Editing a nanobody against an archaeal C-glycoside deglycosidase beta subunit domain-containing protein

Target sequence, possibly one domain of the full protein: MVSVPSFILKKLYVKNSLKNIEGGYRLELKNTLAEATVISPVKLNVDGREIDPKIITVDNGKEKITSGEISQSKPVKFVVGSSIFIEVKDKPLQQGQHKIDIRAGSKEFGELSFSIQDNVQ

Starting nanobody sequence: EVQLVESGGGLVQPGRSLTLSCAASGFTVRTSAMGWYRQAPGKQRELVAAIYGEDIEYADSVKGRFTISRDNAKNSIYLQMNSLRPEDTALYYCARIIVTEDPPLIFVWGQGTQVTVSS

Computed backbone of the complex, before any changes:
């Protein structure tokens, strides 16, 4: 299993996809790299604040799963060409730029870890 | 034909330095994502340092001690390893990381060069 540099993983983030929505905010990842099987909770740190996985929802456009439920027995596949939306049930983000650190364990690549910065739309 | 040839490994005492080299052929290092990885016995291969354009990153365990660099004229990358520790003992690999649409992610590896840090 071979880890992928973070500057390559940043390519997953869809620029301008960070948006406030009803009940929280969300962002989009599109798999332009390689098939990955997420086997641990997706963890977020937003502007230095660690987000409880229980308020994070991973959405593939058809089904939603709470990040805290993701495990080796309940994995999430991230196939090439598909999108995953990460939604956070929290107060809306203030206007302007935010830094989001994203981490998840994968079967194929070990820990996936990268950061993005974007303005909330 | 794409090739990566590592050199510069050896046996050194703790606290000493080594420079690893990776000569590339069949592609241009300047425009490629490149990395140094290492594999200790019984462990998974792990990223040590990577370079792509002006982006450089290091594993936490080597920050401040190791430096990756690129010489475009020689089509090569280097790893300067200072303040070596026994836990740095591993087979060190040069890698090219290719991001394409099909297949989307490919690693091309050299054969590796052994670094052994022992008193």
């Amino acid at each position: 299993m071979v880890s992928v540099p973070s500057f390559i993983l940043k390519k997953l983030y869809v620029k301008n996809s960070l948006k406030n929505i009803e009940g929280g905010y969300r962002l989009e990842l599109k798999n332009t790299l390689a098939e990955a099987t997420v086997i641990s909770p997706v963890k977020l740190n937003v502007d230095g604040r660690e987000i409880d996985p229980k308020i994070i929802t991973v959405d593939n456009g058809k089904e939603k799963i709470t990040s805290g439920e993701i495990s080796q027995s309940k994995p999430v596949k991230f196939v090439v060409g598909s999108s995953i939306f990460i939604e956070v049930k929290d107060k809306p983000l203030q206007q302007g730029q935010h830094k989001i650190d994203i981490r998840a364990g994968s079967k194929e690549f070990g820990e996936l870890s990268f950061s993005i910065q974007d303005n909330v739309q | 034909e794409v090739q990566l040839v590592e050199s510069g490994g050896g046996l050194v005492q703790p606290g000493r330095s080594l420079t690893l080299s990776c000569a590339a052929s069949g592609f241009t290092v300047r425009t490629s994502a490149m990395g140094w990885y290492r594999q200790a016995p019984g462990k998974q291969r792990e990223l040590v340092a990577a370079i792509y354009g002006e982006d450089i990153e290091y594993a936490d365990s080597v920050k401040g001690r190791f430096t990756i660099s690129r010489d475009n004229a020689k089509n090569s990358i280097y790893l300067q390893m200072n303040s070596l520790r026994p836990e740095d003992t591993a087979l060190y690999y040069c890698a090219r990381i290719i991001v394409t649409e099909d297949p989307p992610l490919i690693f091309v590896w050299g054969q590796g060069t052994q670094v052994t840090v022992s008193s």

The site took in the target's N-terminal loop (Met1 to Pro5), the helix after it (Ser6, Phe7, Ile8, Lys11), and loop residues Thr32, Leu33, Ala34, Val80 and Phe109. The binder's framework lay along the N-terminus, CDR2 gathered around target Pro5 and Phe7, and CDR3 reached across to target Leu33 and Ala34. Nothing was measured: the structures were predictions, and every change in binding was a computational model's assessment of them.

Round 1 tried A50W, and computed binding went down sharply. In CDR2, the binder's Ala50 had rested against target Pro5 and Phe7. With tryptophan there, the nanobody could not be placed reliably, leaving no new contacts to read. The likely reason was that an indole ring could not fit in a space suited to a methyl group. The starting design was kept.

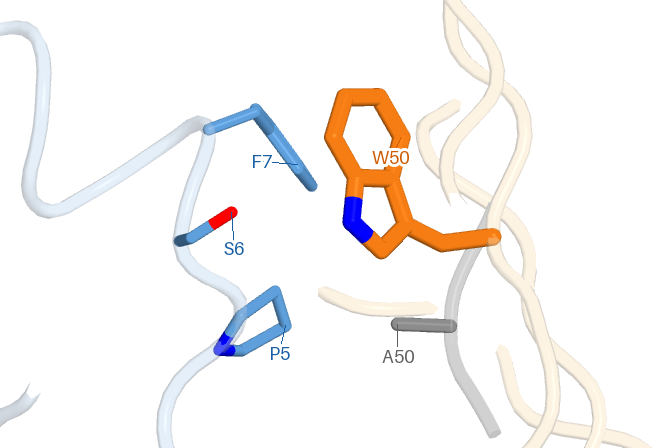
A50W beside target Pro5, Ser6 and Phe7, with the old side chain in gray, the new one in orange and the target's residues in blue. In every panel, a dashed line is a polar contact in that particular model; the description keeps to bonds found in a majority of the models.

Round 2, V99I/L105I in CDR3, was computed to be unfavorable. Binder Val99 had touched target Ile8 and Leu33, whereas Ile99 touched Ile8 and Lys11. Binder Leu105 had leaned on target Val4 and shared a backbone hydrogen bond with Leu33; Ile105 touched both but lacked the bond. That loss may have mattered, though the pair of edits could not be separated. Neither was carried forward.

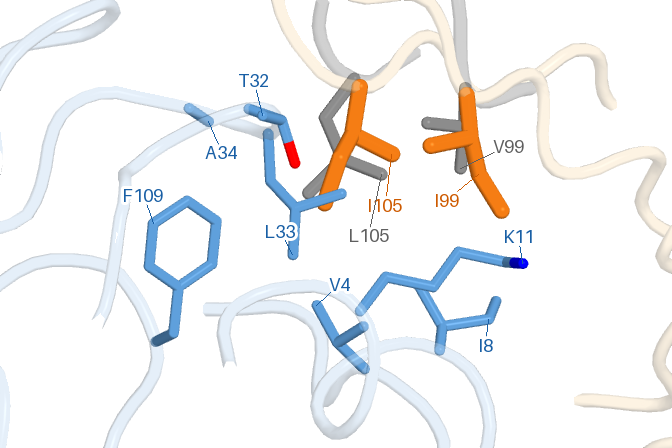
V99I/L105I among target Val4, Ile8, Lys11, Leu33 and their neighbors.

Round 3 made Y52P/E57Y in CDR2, for a large predicted loss. Binder Tyr52 had lain against target Phe7. Binder Glu57 had covered target Pro5 through Phe7, hydrogen bonding to the Ser6 side chain and to the backbone of Ser6 and Phe7. No trustworthy complex emerged for the variant. A carboxylate suits the exposed backbone amides at the start of a helix, so tyrosine was probably a poor substitute, although proline could also have distorted the loop. Both edits were dropped.

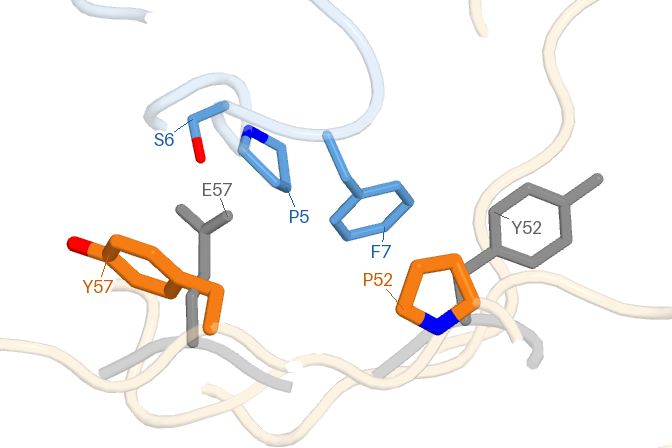
Y52P/E57Y with target Pro5, Ser6 and Phe7.

In round 4, with A33L/Y52L, predicted affinity was much lower than for the starting design. Binder Ala33 in CDR1 had only grazed target Phe7 and Ile8. Leu33 made fuller contact with both, and binder Leu52 still met Phe7. Elsewhere, however, binder Ile97 and Val99 came off target Ile8, and binder Leu105 lost its backbone bond to target Leu33. Added bulk near the helix may have displaced CDR3, so that a local contact cost others farther away. The pair was discarded.

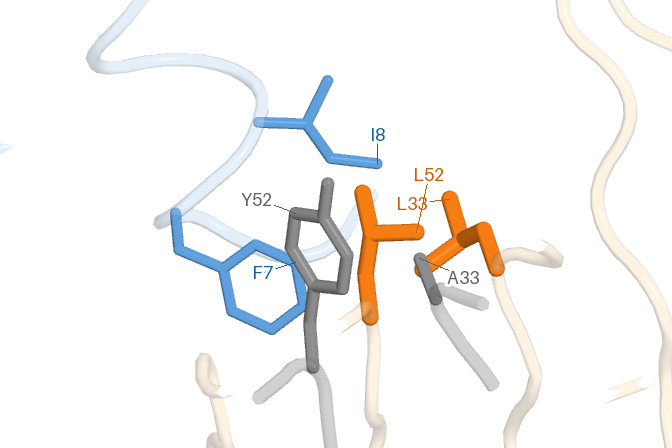
A33L/Y52L next to target Phe7 and Ile8.

Round 5 introduced Y52K/D102R, and computed binding went up. Binder Lys52 kept the contact that tyrosine had made with target Phe7, presumably through its methylene chain, but brought a positive charge near target Lys11. Position 102 in CDR3 had no lasting target contact as either aspartate or arginine, and binder Val99 slipped off target Leu33. These contacts did not explain the improvement. The variant became the best design so far, carrying both edits forward.

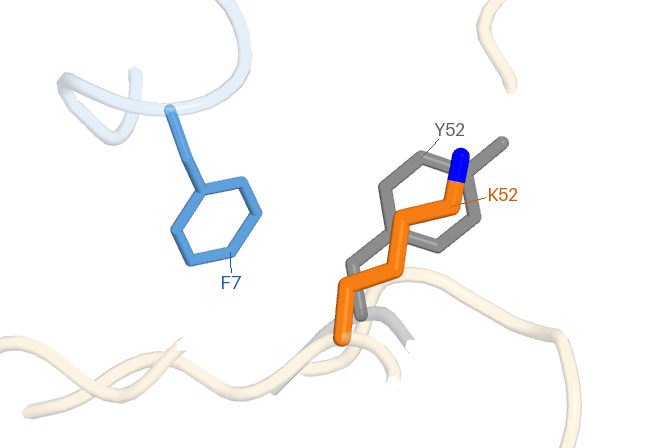
Y52K against target Phe7.

Round 6, K52H/E57D, left predicted affinity about level with the best design so far. Binder His52 met target Phe7 as lysine had. The shorter Asp57 retained a hydrogen bond to the target's Ser6 backbone and a contact with Phe7, while giving up glutamate's other interactions. An acid at the start of the helix seemed to supply much of what was needed, unless the two edits offset each other. Lys52 and Glu57 stayed.

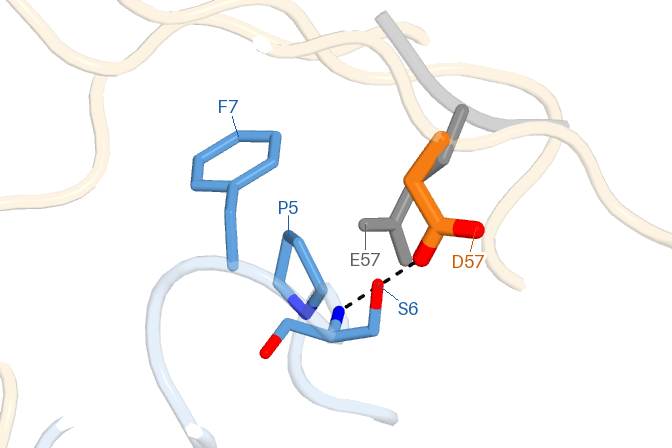
E57D near target Pro5, Ser6 and Phe7.

Round 7 tested T100G/R102N, which was computed to be roughly neutral. Binder Thr100 had just brushed target Thr32, and neither Gly100 nor either residue at 102 held a steady contact. The rest of CDR3 shifted: binder Pro104 gained target Leu33, binder Leu105 exchanged target Val4 for Ala34 and Phe109, and binder Pro103 left target Val80. These changes may have cancelled out, and the edits were not kept.

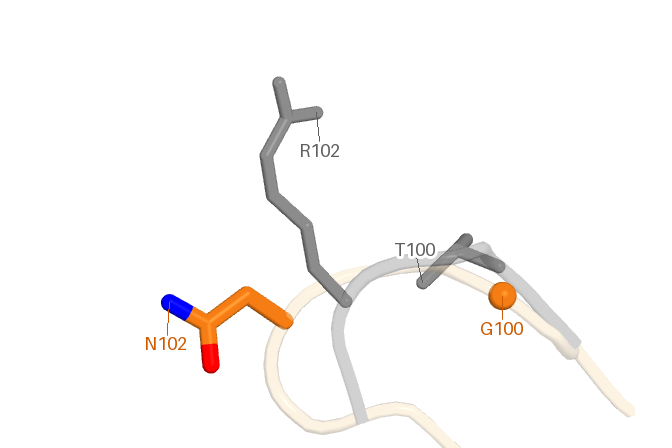
T100G/R102N, with no target residue close enough to be drawn.

Round 8 brought D55E/P104K and a predicted gain. In CDR2, Glu55 kept aspartate's contact with target Phe7 and, being a methylene longer, reached a salt bridge with target Lys10. In CDR3, Pro104 had sat against target Ala34, whereas Lys104 formed a backbone hydrogen bond with target Leu33. Replacing proline frees a backbone amide and relaxes the chain, which may have allowed this pairing. Binder Val99 also moved from target Ile8 to Leu33, and binder Leu105 picked up target Phe109. Either edit could have been responsible, and both joined the best design so far.

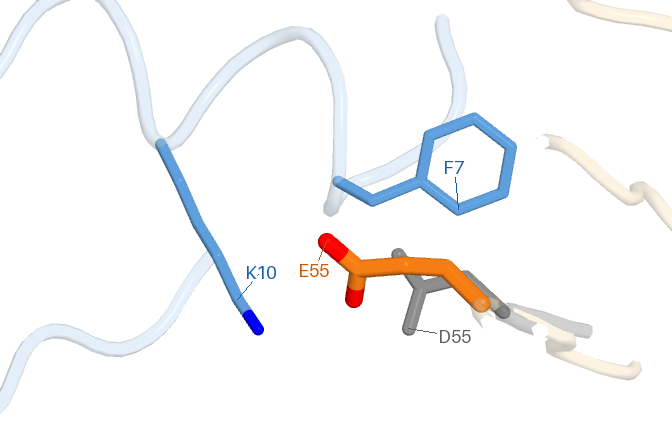
D55E with target Phe7 and Lys10.

Round 9 was the single reversion K52Y, and predicted affinity was lower. Both side chains touched target Phe7, but with tyrosine the salt bridge between binder Glu55 and target Lys10 disappeared. This isolated a preference for lysine over tyrosine in this background, perhaps through its effect on neighboring side chains. An aromatic ring offered no evident advantage beside Phe7, and Lys52 was retained.

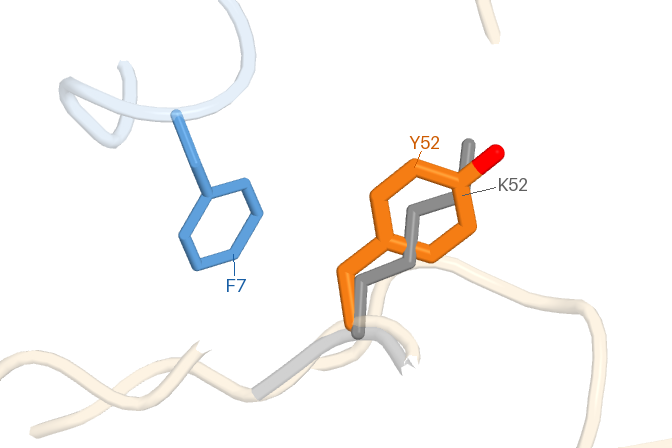
K52Y beside target Phe7.

Round 10, L105I alone, was computed to be favorable. Binder Leu105 had by now settled against target Val4, Ala34 and Phe109, and Ile105 kept those contacts while adding Leu33. Isoleucine branches nearer the backbone, which probably fitted this hydrophobic patch more closely. The same edit had been part of a predicted loss in round 2, but there it came with V99I, and before binder Lys104 supplied a backbone bond to Leu33. Ile105 entered the best design so far.

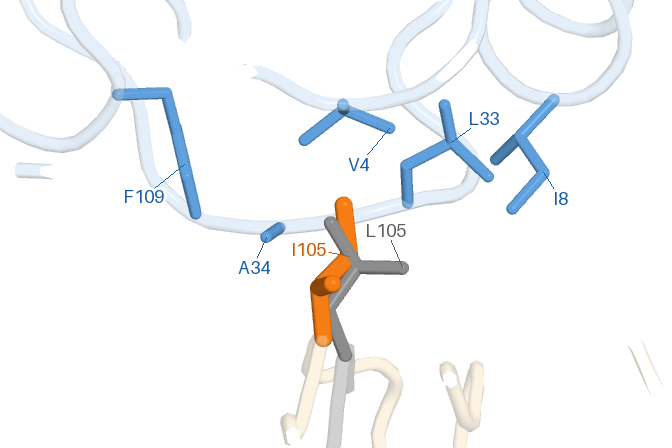
L105I among target Val4, Ile8, Leu33, Ala34 and Phe109.

With P103L/F107T in round 11, computed binding went down steeply. Binder Pro103 had nestled against target Thr32, Leu33 and Val80, while Leu103 only skimmed Leu33, Ala34 and Glu35. Binder Phe107 had covered target Val2, which the smaller Thr107 scarcely reached. Binder Ile105 also lost target Ala34. Packing thus thinned on both sides of Ile105; the loss of proline's rigidity, of the phenyl ring, or of both could have been the cause. Neither edit was kept.

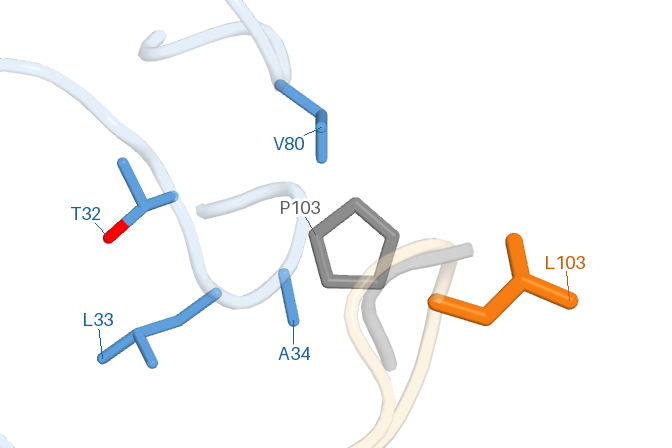
P103L near target Thr32, Leu33, Ala34 and Val80.

Round 12 restored two starting residues with R102D/I105L, giving a predicted loss. Binder Arg102 had made only glancing contact with target Val80, and Asp102 made none that persisted. Binder Leu105 held target Val4, Ala34 and Phe109 but let go of Leu33. Undoing round 10 could have accounted for the result, so the role of charge at 102 stayed unresolved. The best design so far was unchanged.

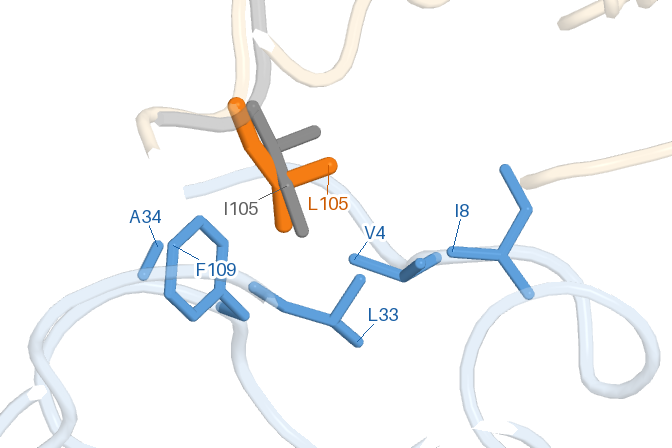
I105L with target Val4, Ile8, Leu33, Ala34 and Phe109.

Round 13, A50I/F107H, was computed to be strongly unfavorable. Binder Ala50 had fitted against target Pro5 and Phe7, and binder Phe107 against target Val2, but the variant's binding arrangement was too uncertain to interpret. As in round 1, a larger residue at 50 probably crowded the interface. The more polar histidine may also have been a poorer partner for valine. Both edits were set aside.

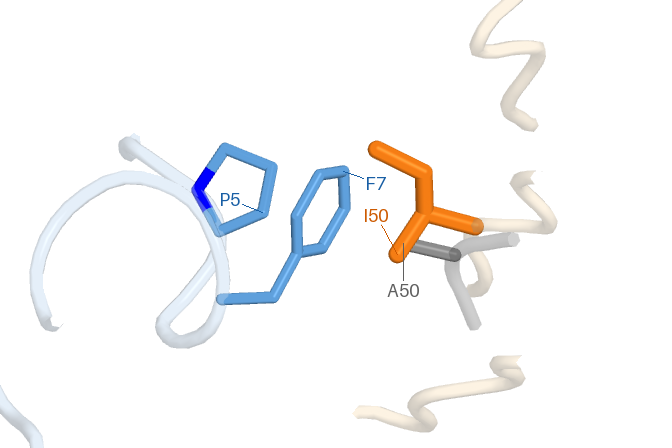
A50I next to target Pro5 and Phe7.

Round 14 shortened two CDR2 acids with E55D/E57D, and computed binding hardly moved. Binder position 55 touched target Phe7 either way; its salt bridge to Lys10 was already absent from the best design so far. Binder Asp57 still contacted target Pro5 through Phe7 and hydrogen bonded to the side chain and backbone of Ser6, losing only the bond to the Phe7 backbone. As in round 6, the shorter acid appeared to be tolerated. The glutamates remained.

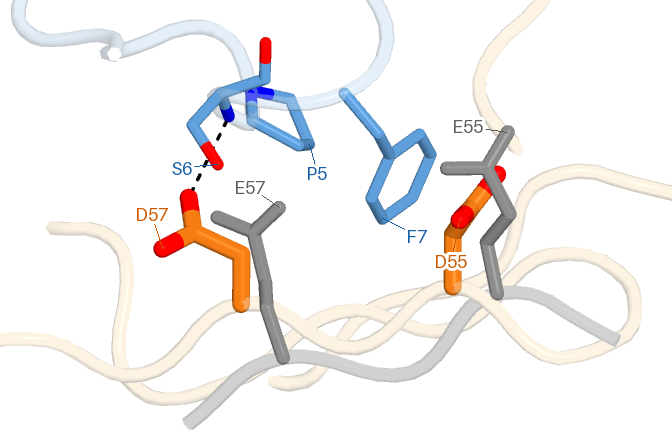
E55D/E57D alongside target Pro5, Ser6 and Phe7.

In round 15, V99I left predicted affinity essentially unchanged. Valine and isoleucine at this CDR3 position both lay against target Leu33, and the extra carbon found no new partner. Isoleucine at both 99 and 105 was therefore acceptable here, suggesting that the outcome of round 2 had depended on the surrounding sequence. Val99 was kept.

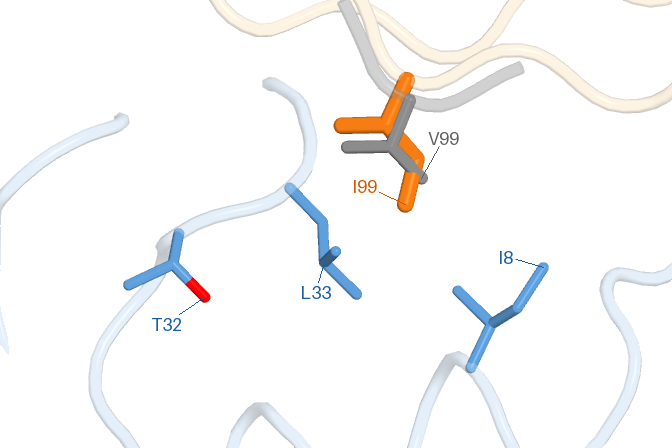
V99I near target Ile8, Thr32 and Leu33.

Round 16 tried T100S/I105L, and predicted affinity was lower. Neither threonine nor serine at binder position 100 engaged the target consistently, while binder Leu105 again gave up target Leu33. A contribution from serine could not be excluded, but the result agreed with rounds 10 and 12 in favoring isoleucine at 105. The edits were dropped.

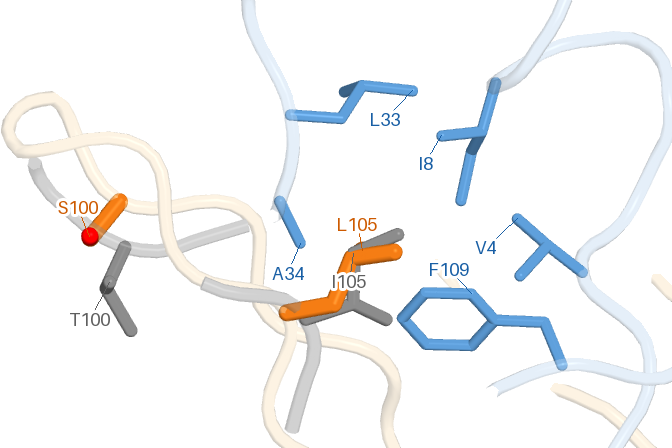
T100S/I105L with target Val4, Ile8, Leu33, Ala34 and Phe109.

The best design overall was the one from round 10, carrying Y52K/D55E/D102R/P104K/L105I. Its predicted affinity was much higher than that of the starting nanobody, and its interface was modelled with confidence.

Final nanobody sequence: EVQLVESGGGLVQPGRSLTLSCAASGFTVRTSAMGWYRQAPGKQRELVAAIKGEEIEYADSVKGRFTISRDNAKNSIYLQMNSLRPEDTALYYCARIIVTERPKIIFVWGQGTQVTVSS

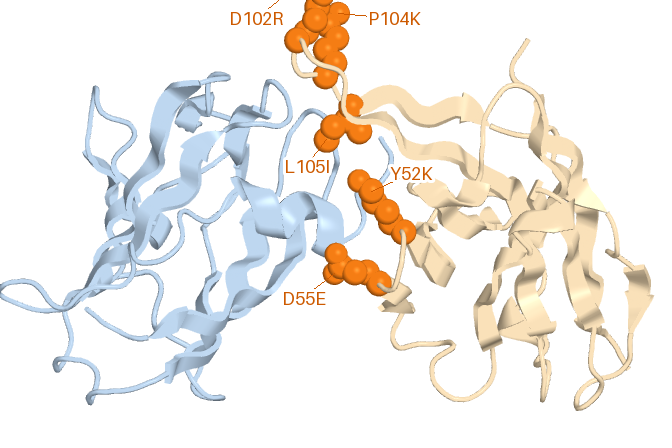
The whole final complex, with the target in pale blue, the binder in pale orange and the side chains that differ from the start as orange spheres.

Taken together, the predictions favored a binder that held the target's N-terminus, helix and Leu33 loop at once. At the N-terminus, the binder's aromatic Tyr37, Phe107 and Trp109 surrounded target Val2, while Leu47 and Ile97 met target Pro5; of these, only Phe107 was varied. At the helix, they favored a small Ala50 and an acid at 57, glutamate or aspartate, to hydrogen bond with target Ser6. Lysine was preferred to tyrosine at 52 despite the nearby target Lys11, and either acid appeared to serve at 55.

At the Leu33 loop, the favored CDR3 had Pro103 against target Thr32, Leu33 and Val80, a residue at 104 able to pair with the Leu33 backbone, and a beta-branched Ile105 among target Val4, Leu33, Ala34 and Phe109. Binder position 99 accepted valine or isoleucine in that setting, and positions 100 and 102 showed no clear requirement.

The predictions argued against bulk at binder position 50 and against returning to leucine at 105 in the final loop. On the evidence of paired edits only, they also discouraged enlarging Ala33, putting proline or leucine at 52, replacing the acid at 57 with an aromatic ring, and giving up Pro103 or Phe107.